Student: A leucine on a loop, beside a run of glutamates, marks this site on the tRNA threonylcarbamoyladenosine biosynthesis protein TsaE from Flavobacteriia.

The target sequence is: MLITYELSDINAISNLLIQDFSTKVIRIDGDMGTGKTTLISSLCKSLGVKETISSPTFSLVNTYHIGNEKIYHFDFYRLKNENEAIDFGLEEYLESGNICFMEWAEKISSHLPLEYDHYILNIVDEKYRKIESKRLIS

The starting minibinder, 70 residues long, is: MTREERIALYISQIYTLQAQIKVVRAQIKALEKSGSKGAKAQIADLKAQKRVLYKIRRQVMKKLNAVEAQ

Predicted complex (target, then binder):
């Protein structure tokens, strides 16, 4: 898919993206300021998270709850090296069956499963963002 | 082997490793639910096996990523 959207429409975009998900592992790429965390917040809210959602500032992961289900939100921006992800047990999160939203996932490319949903955000201008899905490897 | 054949080989190896990890995860889960104190050593061994399987999977994934970057 390829969609240009205004930030005011982010809830409608989130609902479209949720219908497009084919896996539980969701990689969202984009440069700083493209709105990755804002999009993930909207996605979590559309999935039923009632908690306040923010990027993990000092931890690699935030955990949110929808009843007995969990959603994990990762931000690897401050990851120092791959061994930190190994020590953290990242594969257990990715194999858990819970939805995982990931920012800056290029830092853990060796940990990614073969199949994951991959979206790329770009800035068009002050009001508009563009989101594009990449093809899965098969 | 061609590039495409190498990619297919690495993908096949990763699927095999994922199937092995799934079995080990299920064995751990069953032992944890049993509540048996004799299961602690078995769970520790299975967790060690799982860590080795993940390590091998990361190595194959690095090879796949390198081939795809060519």
């Amino acid at each position: 898919m390829l969609i240009t959207y205004e930030l005011s429409d982010i809830n409608a975009i989130s609902n479209l993206l949720i219908q497009d998900f084919s896996t539980k592992v969701i990689r969202i790429d984009g440069d700083m300021g493209t709105g990755k965390t804002t999009l993930i917040s909207s996605l979590c809210k559309s999935l039923g998270v009632k908690e306040t959602i923010s990027s993990p500032t000092f931890s690699l992961v935030n955990t949110y709850h929808i009843g007995n289900e969990k959603i994990y939100h990762f931000d690897f921006y401050r990851l120092k090296n791959e061994n930190e992800a190994i020590d953290f047990g990242l594969e257990e999160y990715l194999e858990s069956g819970n939805i995982c939203f990931m920012e800056w996932a290029e830092k853990i490319s060796s940990h990614l499963p073969l199949e994951y949903d991959h979206y790329i955000l770009n800035i068009v201008d002050e009001k508009y963002r563009k989101i594009e899905s990449k093809r899965l490897i098969s | 082997m061609t590039r495409e054949e190498r990619i297919a080989l690495y993908i096949s190896q990763i699927y095999t490793l994922q199937a092995q990890i799934k079995v080990v995860r299920a064995q751990i889960k069953a032992l944890e639910k049993s509540g048996s104190k004799g299961a602690k050593a078995q769970i520790a061994d299975l967790k060690a096996q799982k860590r080795v399987l993940y390590k091998i999977r990361r190595q194959v994934m690095k090879k796949l990523n390198a081939v795809e970057a060519q």

How do they meet?

Tutor: All the structures and binding effects we discuss are predicted by computation, not measured. That leucine is the target's Leu114, and the binder surrounds it with Ile11, Ile14 and Tyr15 from helix 1 and Met61 from helix 2. The binder's Arg25, Lys50, Tyr54, Arg58 and Lys62 face the target's Glu82, Glu91, Glu92 and Glu95. Throughout, residues numbered above 70 are the target's, and the rest are the binder's.

Student: Is binding preserved, improved, or reduced following Arg25→Asn + Arg58→Tyr?

Tutor: Reduced, in the prediction, so the starting design stays. On helix 1, Asn25 gives up arginine's salt bridge to Glu92 and its contacts with Glu95. On helix 2, Tyr58 reaches Glu82 and Asn83 but leaves Ile86 and Glu91, and Lys62 loses its bridge to Glu82. Losing positive charges against an acidic surface probably hurts, though either substitution could be responsible.

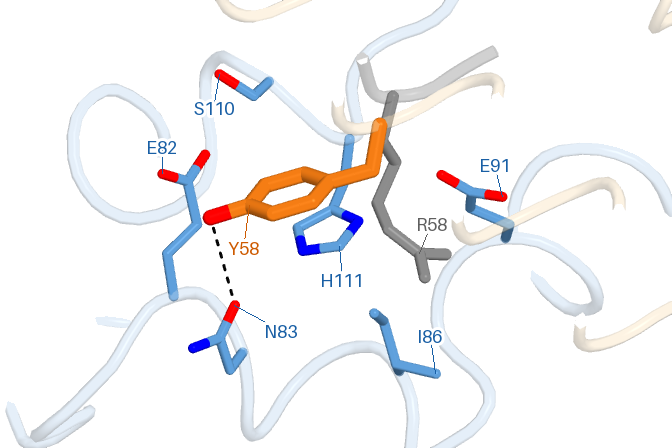
Arg58→Tyr is shown with the old side chain gray, the new one orange, and target residues including Glu82, Asn83 and Glu91 blue. The close-ups each come from a single predicted structure, whose polar contacts are dashed; the text follows the consensus of the predictions, so the two can differ.

Student: If we make Tyr15→Arg + Lys22→Asp, do we lose affinity?

Tutor: No, we gain predicted affinity, and this becomes the best design so far. On helix 1, Arg15 still lies against Leu114, without tyrosine's hydrogen bond to Glu115. Lys22 has no lasting contact, while Asp22 sits near the like-charged Glu95. Arg25 trades its bridge with Glu92 for one with Glu95, which also gains a bridge from Arg57 and a hydrogen bond from Tyr54. That regrouping may explain the gain, but neither substitution can take the credit alone.

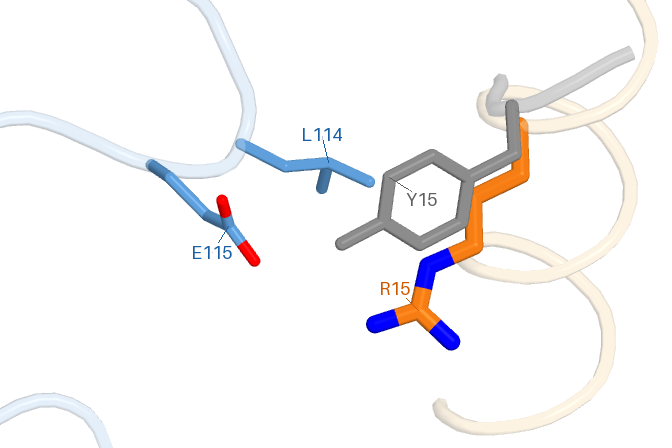
Tyr15→Arg is shown beside target Leu114 and Glu115.

Student: How would Arg15→Trp + Lys50→His change engagement with the target?

Tutor: It greatly weakens predicted engagement, so the pair is dropped. Beforehand, Arg15 touches Leu114 and Lys50, on helix 2, pairs with Glu92. The mutant cannot be placed reliably on the target, so there are no new contacts to interpret.

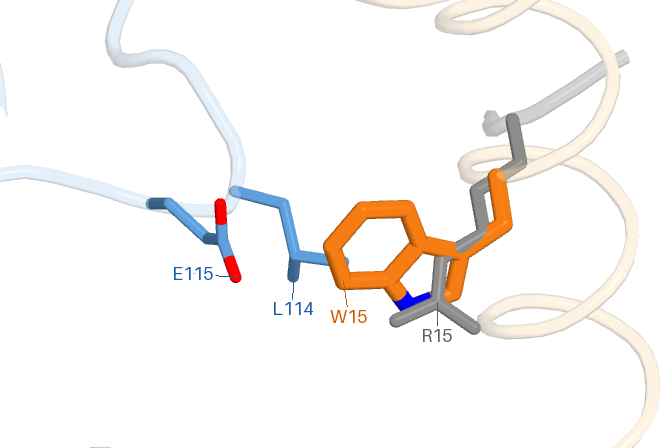
Arg15→Trp is shown with target Leu114 and Glu115.

Student: Does Arg58→Ser + Lys62→Arg weaken the interaction?

Tutor: Yes, it weakens the modelled interaction, and neither is kept. Arg58 stretches across Ile86, Glu91, Ser110 and His111 and forms a salt bridge with Glu91, whereas Ser58 touches only Ser110. One helical turn along, Arg62 keeps lysine's bridge to Glu82 and adds a hydrogen bond to Ser110. The lost packing at 58 looks the likelier cause.

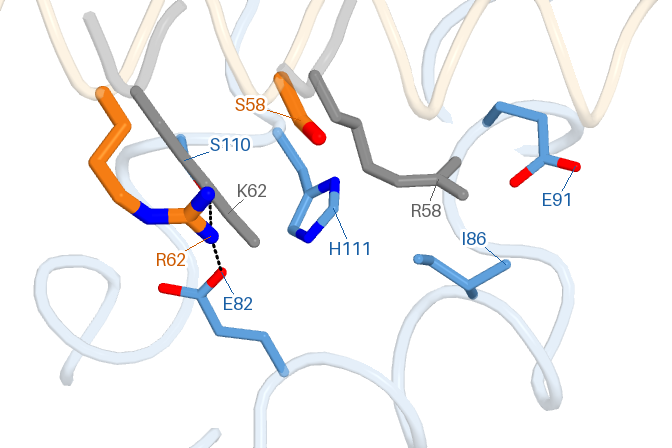
Arg58→Ser + Lys62→Arg is shown among target Glu82, Ile86, Glu91, Ser110 and His111.

Student: What does Tyr54→Trp do to the strength of the complex?

Tutor: Nothing notable is predicted, so tyrosine stays. On helix 2, either ring rests against Glu91 and Glu95 and hydrogen-bonds to Glu95. Tryptophan also touches Glu92, but the extra surface brings no evident benefit.

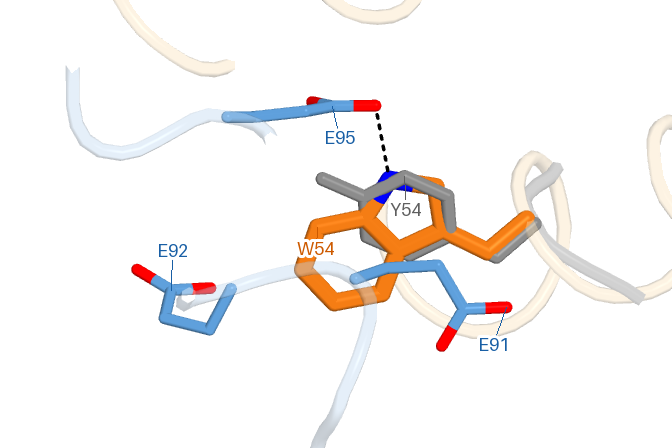
Tyr54→Trp is shown facing target Glu91, Glu92 and Glu95.

Student: Is binding preserved, improved, or reduced following Asn65→Ser?

Tutor: Predicted binding is reduced, so asparagine stays. In the best design so far, Asn65, late in helix 2, hydrogen-bonds to the target's Ser109. Serine makes no persistent contact, perhaps because it is too short to span the gap.

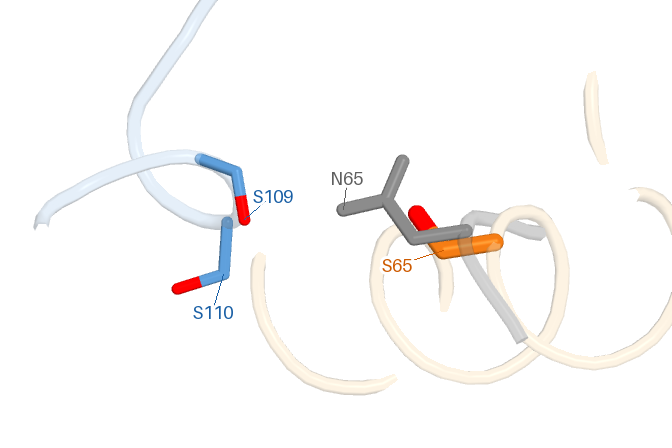
Asn65→Ser is shown near target Ser109 and Ser110.

Student: If we make Arg58→His, do we lose affinity?

Tutor: Yes, computed affinity falls steeply, and we keep arginine. His58 touches Ser110 and His111 and hydrogen-bonds to the Ser110 backbone, but it reaches neither Ile86 nor Glu91. The bridge from Lys62 to Glu82 also disappears. A short, rigid ring seems a poor replacement for a long, flexible chain here.

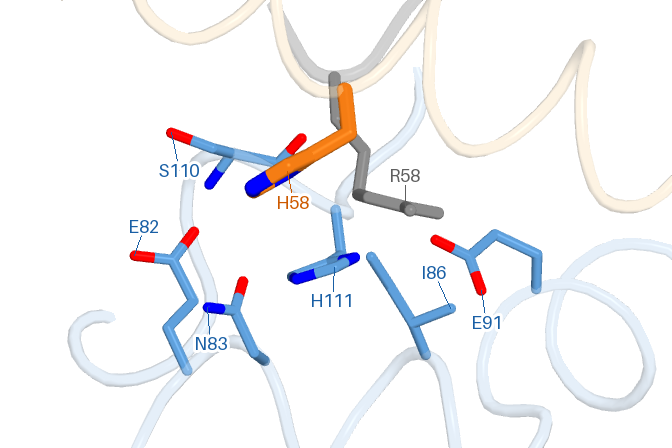
Arg58→His is shown with target residues including Ile86, Glu91, Ser110 and His111.

Student: How would Tyr54→Arg + Arg58→Val change engagement?

Tutor: It weakens engagement in the model, so the pair is set aside. Arg54 replaces the ring with salt bridges to Glu91, Glu92 and Glu95. Val58 retains Ser110 and His111 but loses Ile86 and Glu91, and Asn65 lets go of Ser109. The added charge pairs apparently fail to cover the losses, though the effects of the two substitutions cannot be separated.

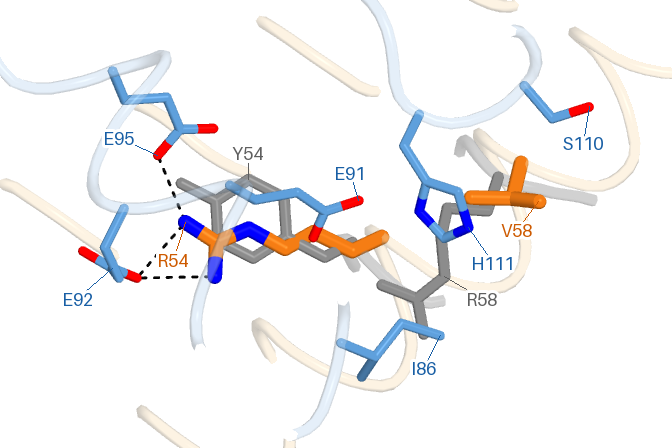
Tyr54→Arg + Arg58→Val is shown with target residues including Ile86, Glu91, Glu92 and Glu95.

Student: Does Ile14→Thr + Lys62→Asn weaken the interaction?

Tutor: Yes, a weaker interaction is predicted, and neither carries forward. Thr14 still meets Leu114, though with a smaller, more polar side chain. Asn62 loses the bridge to Glu82 and only grazes Ser110. The missing charge is a plausible cause, but poorer cover for the leucine could contribute.

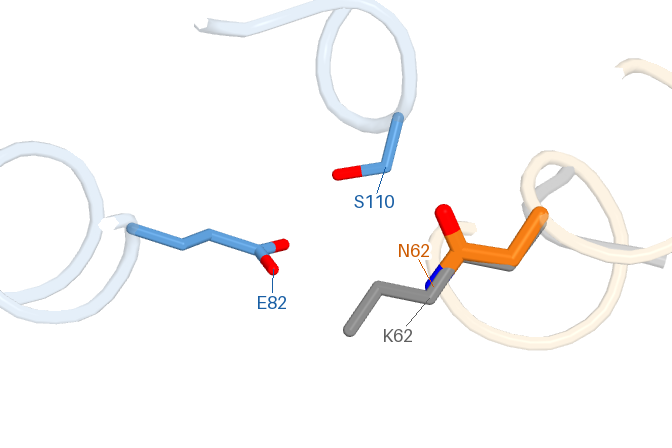
Lys62→Asn is shown beside target Glu82 and Ser110.

Student: What does Tyr54→Val do to the strength of the complex?

Tutor: It weakens the modelled complex severely and is discarded. Val54 touches Glu91 but loses both the packing and the hydrogen bond with Glu95. Its neighbours also change partners: Arg57 moves from Glu95 to Glu91, Arg58 loses its Glu91 bridge, and Lys50 picks up Glu95. Since tryptophan is tolerated, a ring that can donate a hydrogen bond may help organise this charged patch.

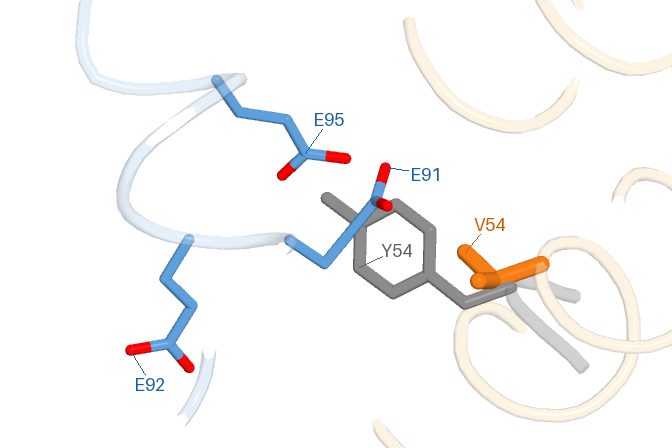
Tyr54→Val is shown facing target Glu91, Glu92 and Glu95.

Student: Is binding preserved, improved, or reduced following Arg58→Ile?

Tutor: Preserved, by the prediction, and without a gain arginine stays. Ile58 gives up the Glu91 salt bridge yet keeps Ile86, Ser110 and His111. Tyrosine, serine, histidine and valine all miss Ile86, which suggests that nonpolar contact there matters more than the charge. New contacts from Lys55 to Ile86 and from Lys50 to Glu95 may also compensate.

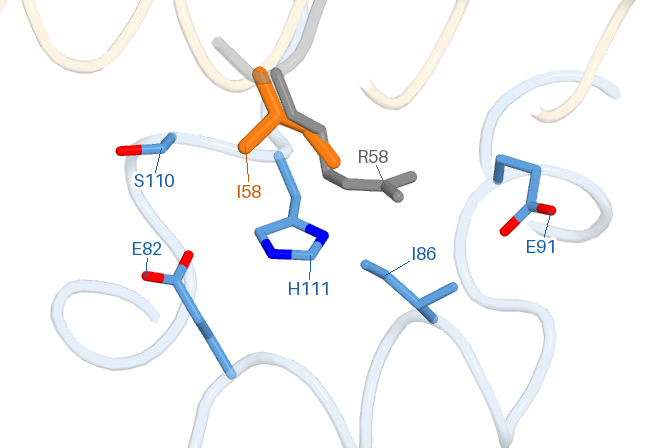
Arg58→Ile is shown among target Glu82, Ile86, Glu91, Ser110 and His111.

Student: If we make Tyr54→His, do we lose affinity?

Tutor: No, we are predicted to gain it, and His54 joins Arg15 and Asp22 in the best design so far. Like tyrosine, it lies against Glu91 and Glu95 and hydrogen-bonds to Glu95. Asp22 is no longer close to Glu95, which might ease repulsion, but that also happens with tryptophan, without a gain. The contacts therefore don't fully explain histidine's advantage.

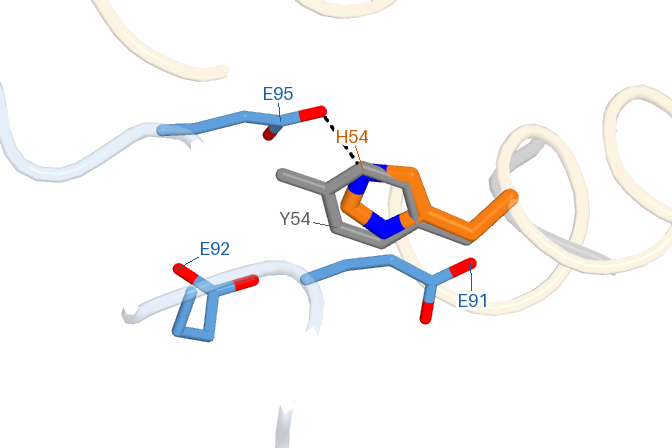
Tyr54→His is shown with target Glu91, Glu92 and Glu95.

Student: How would Ile11→Val change engagement?

Tutor: It leaves computed engagement about the same, and isoleucine stays. Both side chains reach from helix 1 to Leu114. Valine is one carbon smaller but still branched and nonpolar, which appears to be enough.

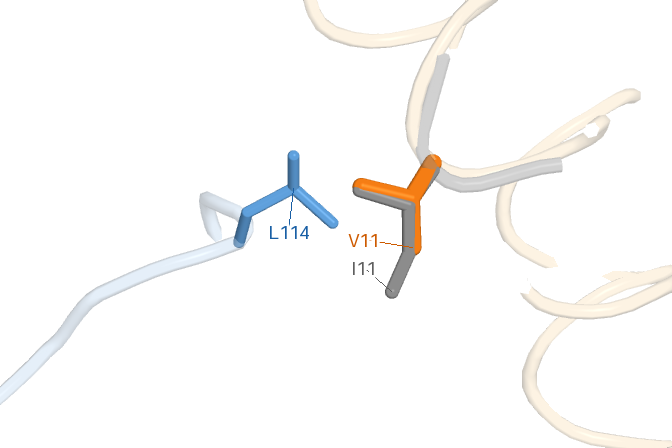
Ile11→Val is shown beside target Leu114.

Student: Does Arg58→Glu weaken the interaction?

Tutor: Yes, it sharply weakens the predicted interaction and is not kept. Of arginine's partners, Glu58 retains only His111, and it brings a negative charge near the target's Glu82. Lys62 loses its bridge to that glutamate, and His54 no longer rests against Glu95. Repulsion probably compounds the lost packing.

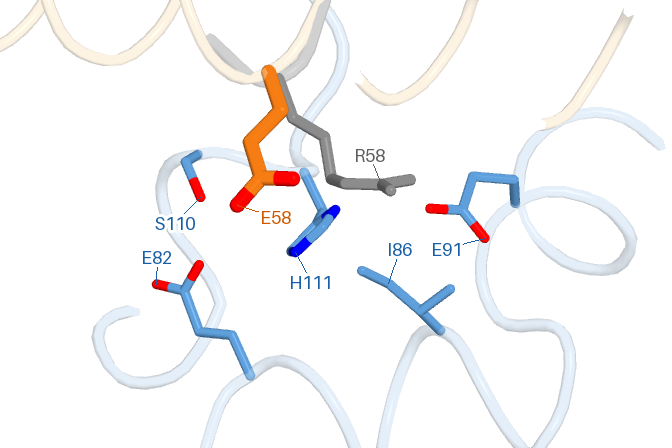
Arg58→Glu is shown among target Glu82, Ile86, Glu91, Ser110 and His111.

Student: What does Arg58→Tyr, by itself, do to the strength of the complex?

Tutor: It greatly weakens the modelled complex, so arginine stays. Tyrosine again turns from Ile86 and Glu91 toward Glu82 and Asn83, while Lys62 loses both Glu82 and Ser110. Histidine, glutamate and tyrosine at 58 all break the Lys62 bridge, so part of their large cost may come from disturbing that neighbour.

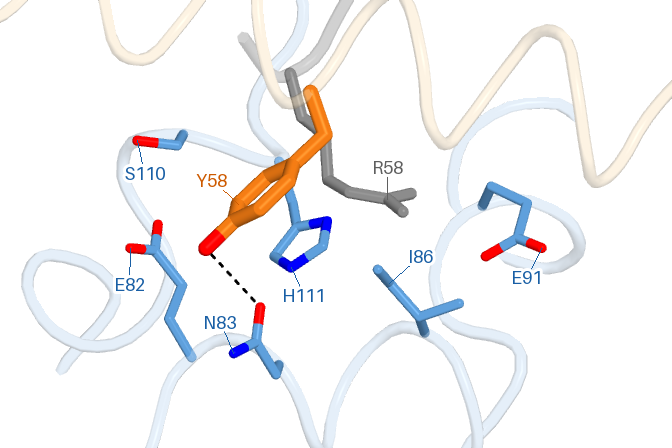
Arg58→Tyr is shown with target residues including Glu82, Asn83, Ile86 and Ser110.

Student: Is binding preserved, improved, or reduced following Met61→Leu?

Tutor: Reduced, as computed, so we keep methionine. From helix 2, Met61 spans Ser110 and Leu114, while Leu61 touches only Ser110. Both are hydrophobic, so the reach of methionine's unbranched chain is probably what counts.

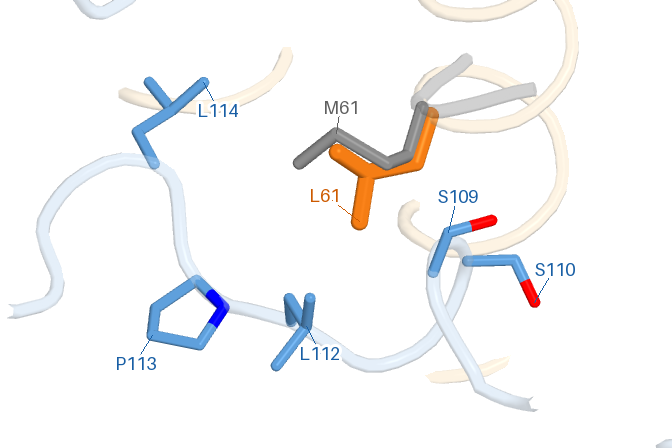
Met61→Leu is shown near target Ser109, Ser110, Leu112, Pro113 and Leu114.

Student: If we make Ile56→Gln, do we lose affinity?

Tutor: No, predicted affinity rises, making this the best design so far. Neither side chain at this helix 2 position holds a contact with the target, so the interface doesn't explain the gain. Glutamine generally suits a helix better than isoleucine does, and it may help the binder keep its shape, but that is conjecture.

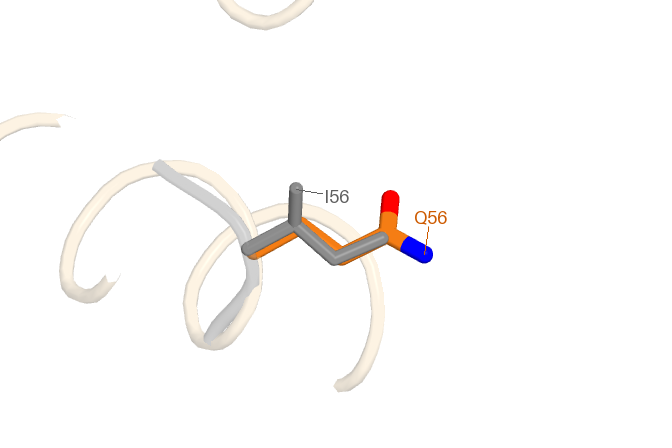
Ile56→Gln is shown with no target residue near enough to draw.

Student: Which design comes out best overall?

Tutor: The one carrying Tyr15→Arg + Lys22→Asp + Tyr54→His + Ile56→Gln. It is predicted to bind far better than the starting design, and its interface is modelled with confidence.

Its sequence is: MTREERIALYISQIRTLQAQIDVVRAQIKALEKSGSKGAKAQIADLKAQKRVLHKQRRQVMKKLNAVEAQ

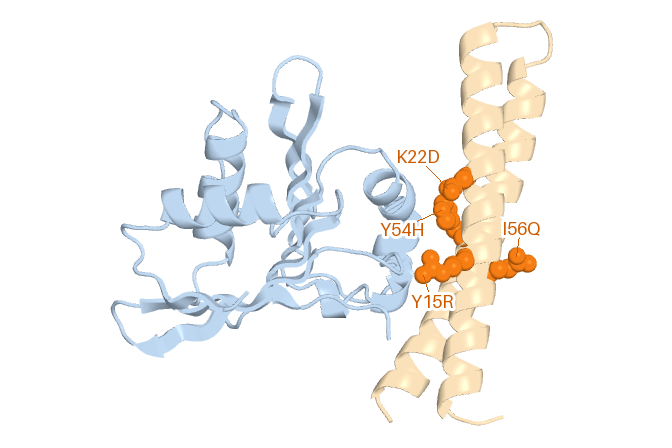
The whole final complex is shown with the target pale blue, the binder pale orange, and side chains that differ from the start as orange spheres.

Student: What does this target want from a binder?

Tutor: The predictions favor nonpolar cover for the target's Leu114 and Ile86, with positive charges facing its glutamates. Around Leu114, that means the binder's isoleucine or valine at 11, Ile14, the long chain of Arg15, and methionine rather than leucine at 61. Along the acidic patch, Arg25 and Arg57 pair with Glu95, Lys50 with Glu92, and Lys62 with Glu82.

The clearest preferences are at binder positions 54 and 58. At 54, the predictions favor a ring that hydrogen-bonds to Glu95, with histidine ahead of tyrosine and tryptophan. At 58, they favor arginine or isoleucine, which reach Ile86 and leave the Lys62 bridge intact. Beyond these main contacts, they prefer glutamine to isoleucine at 56 and asparagine to serine at 65. They argue most strongly against valine at 54, against histidine, tyrosine or glutamate at 58, and against combining Trp15 with His50.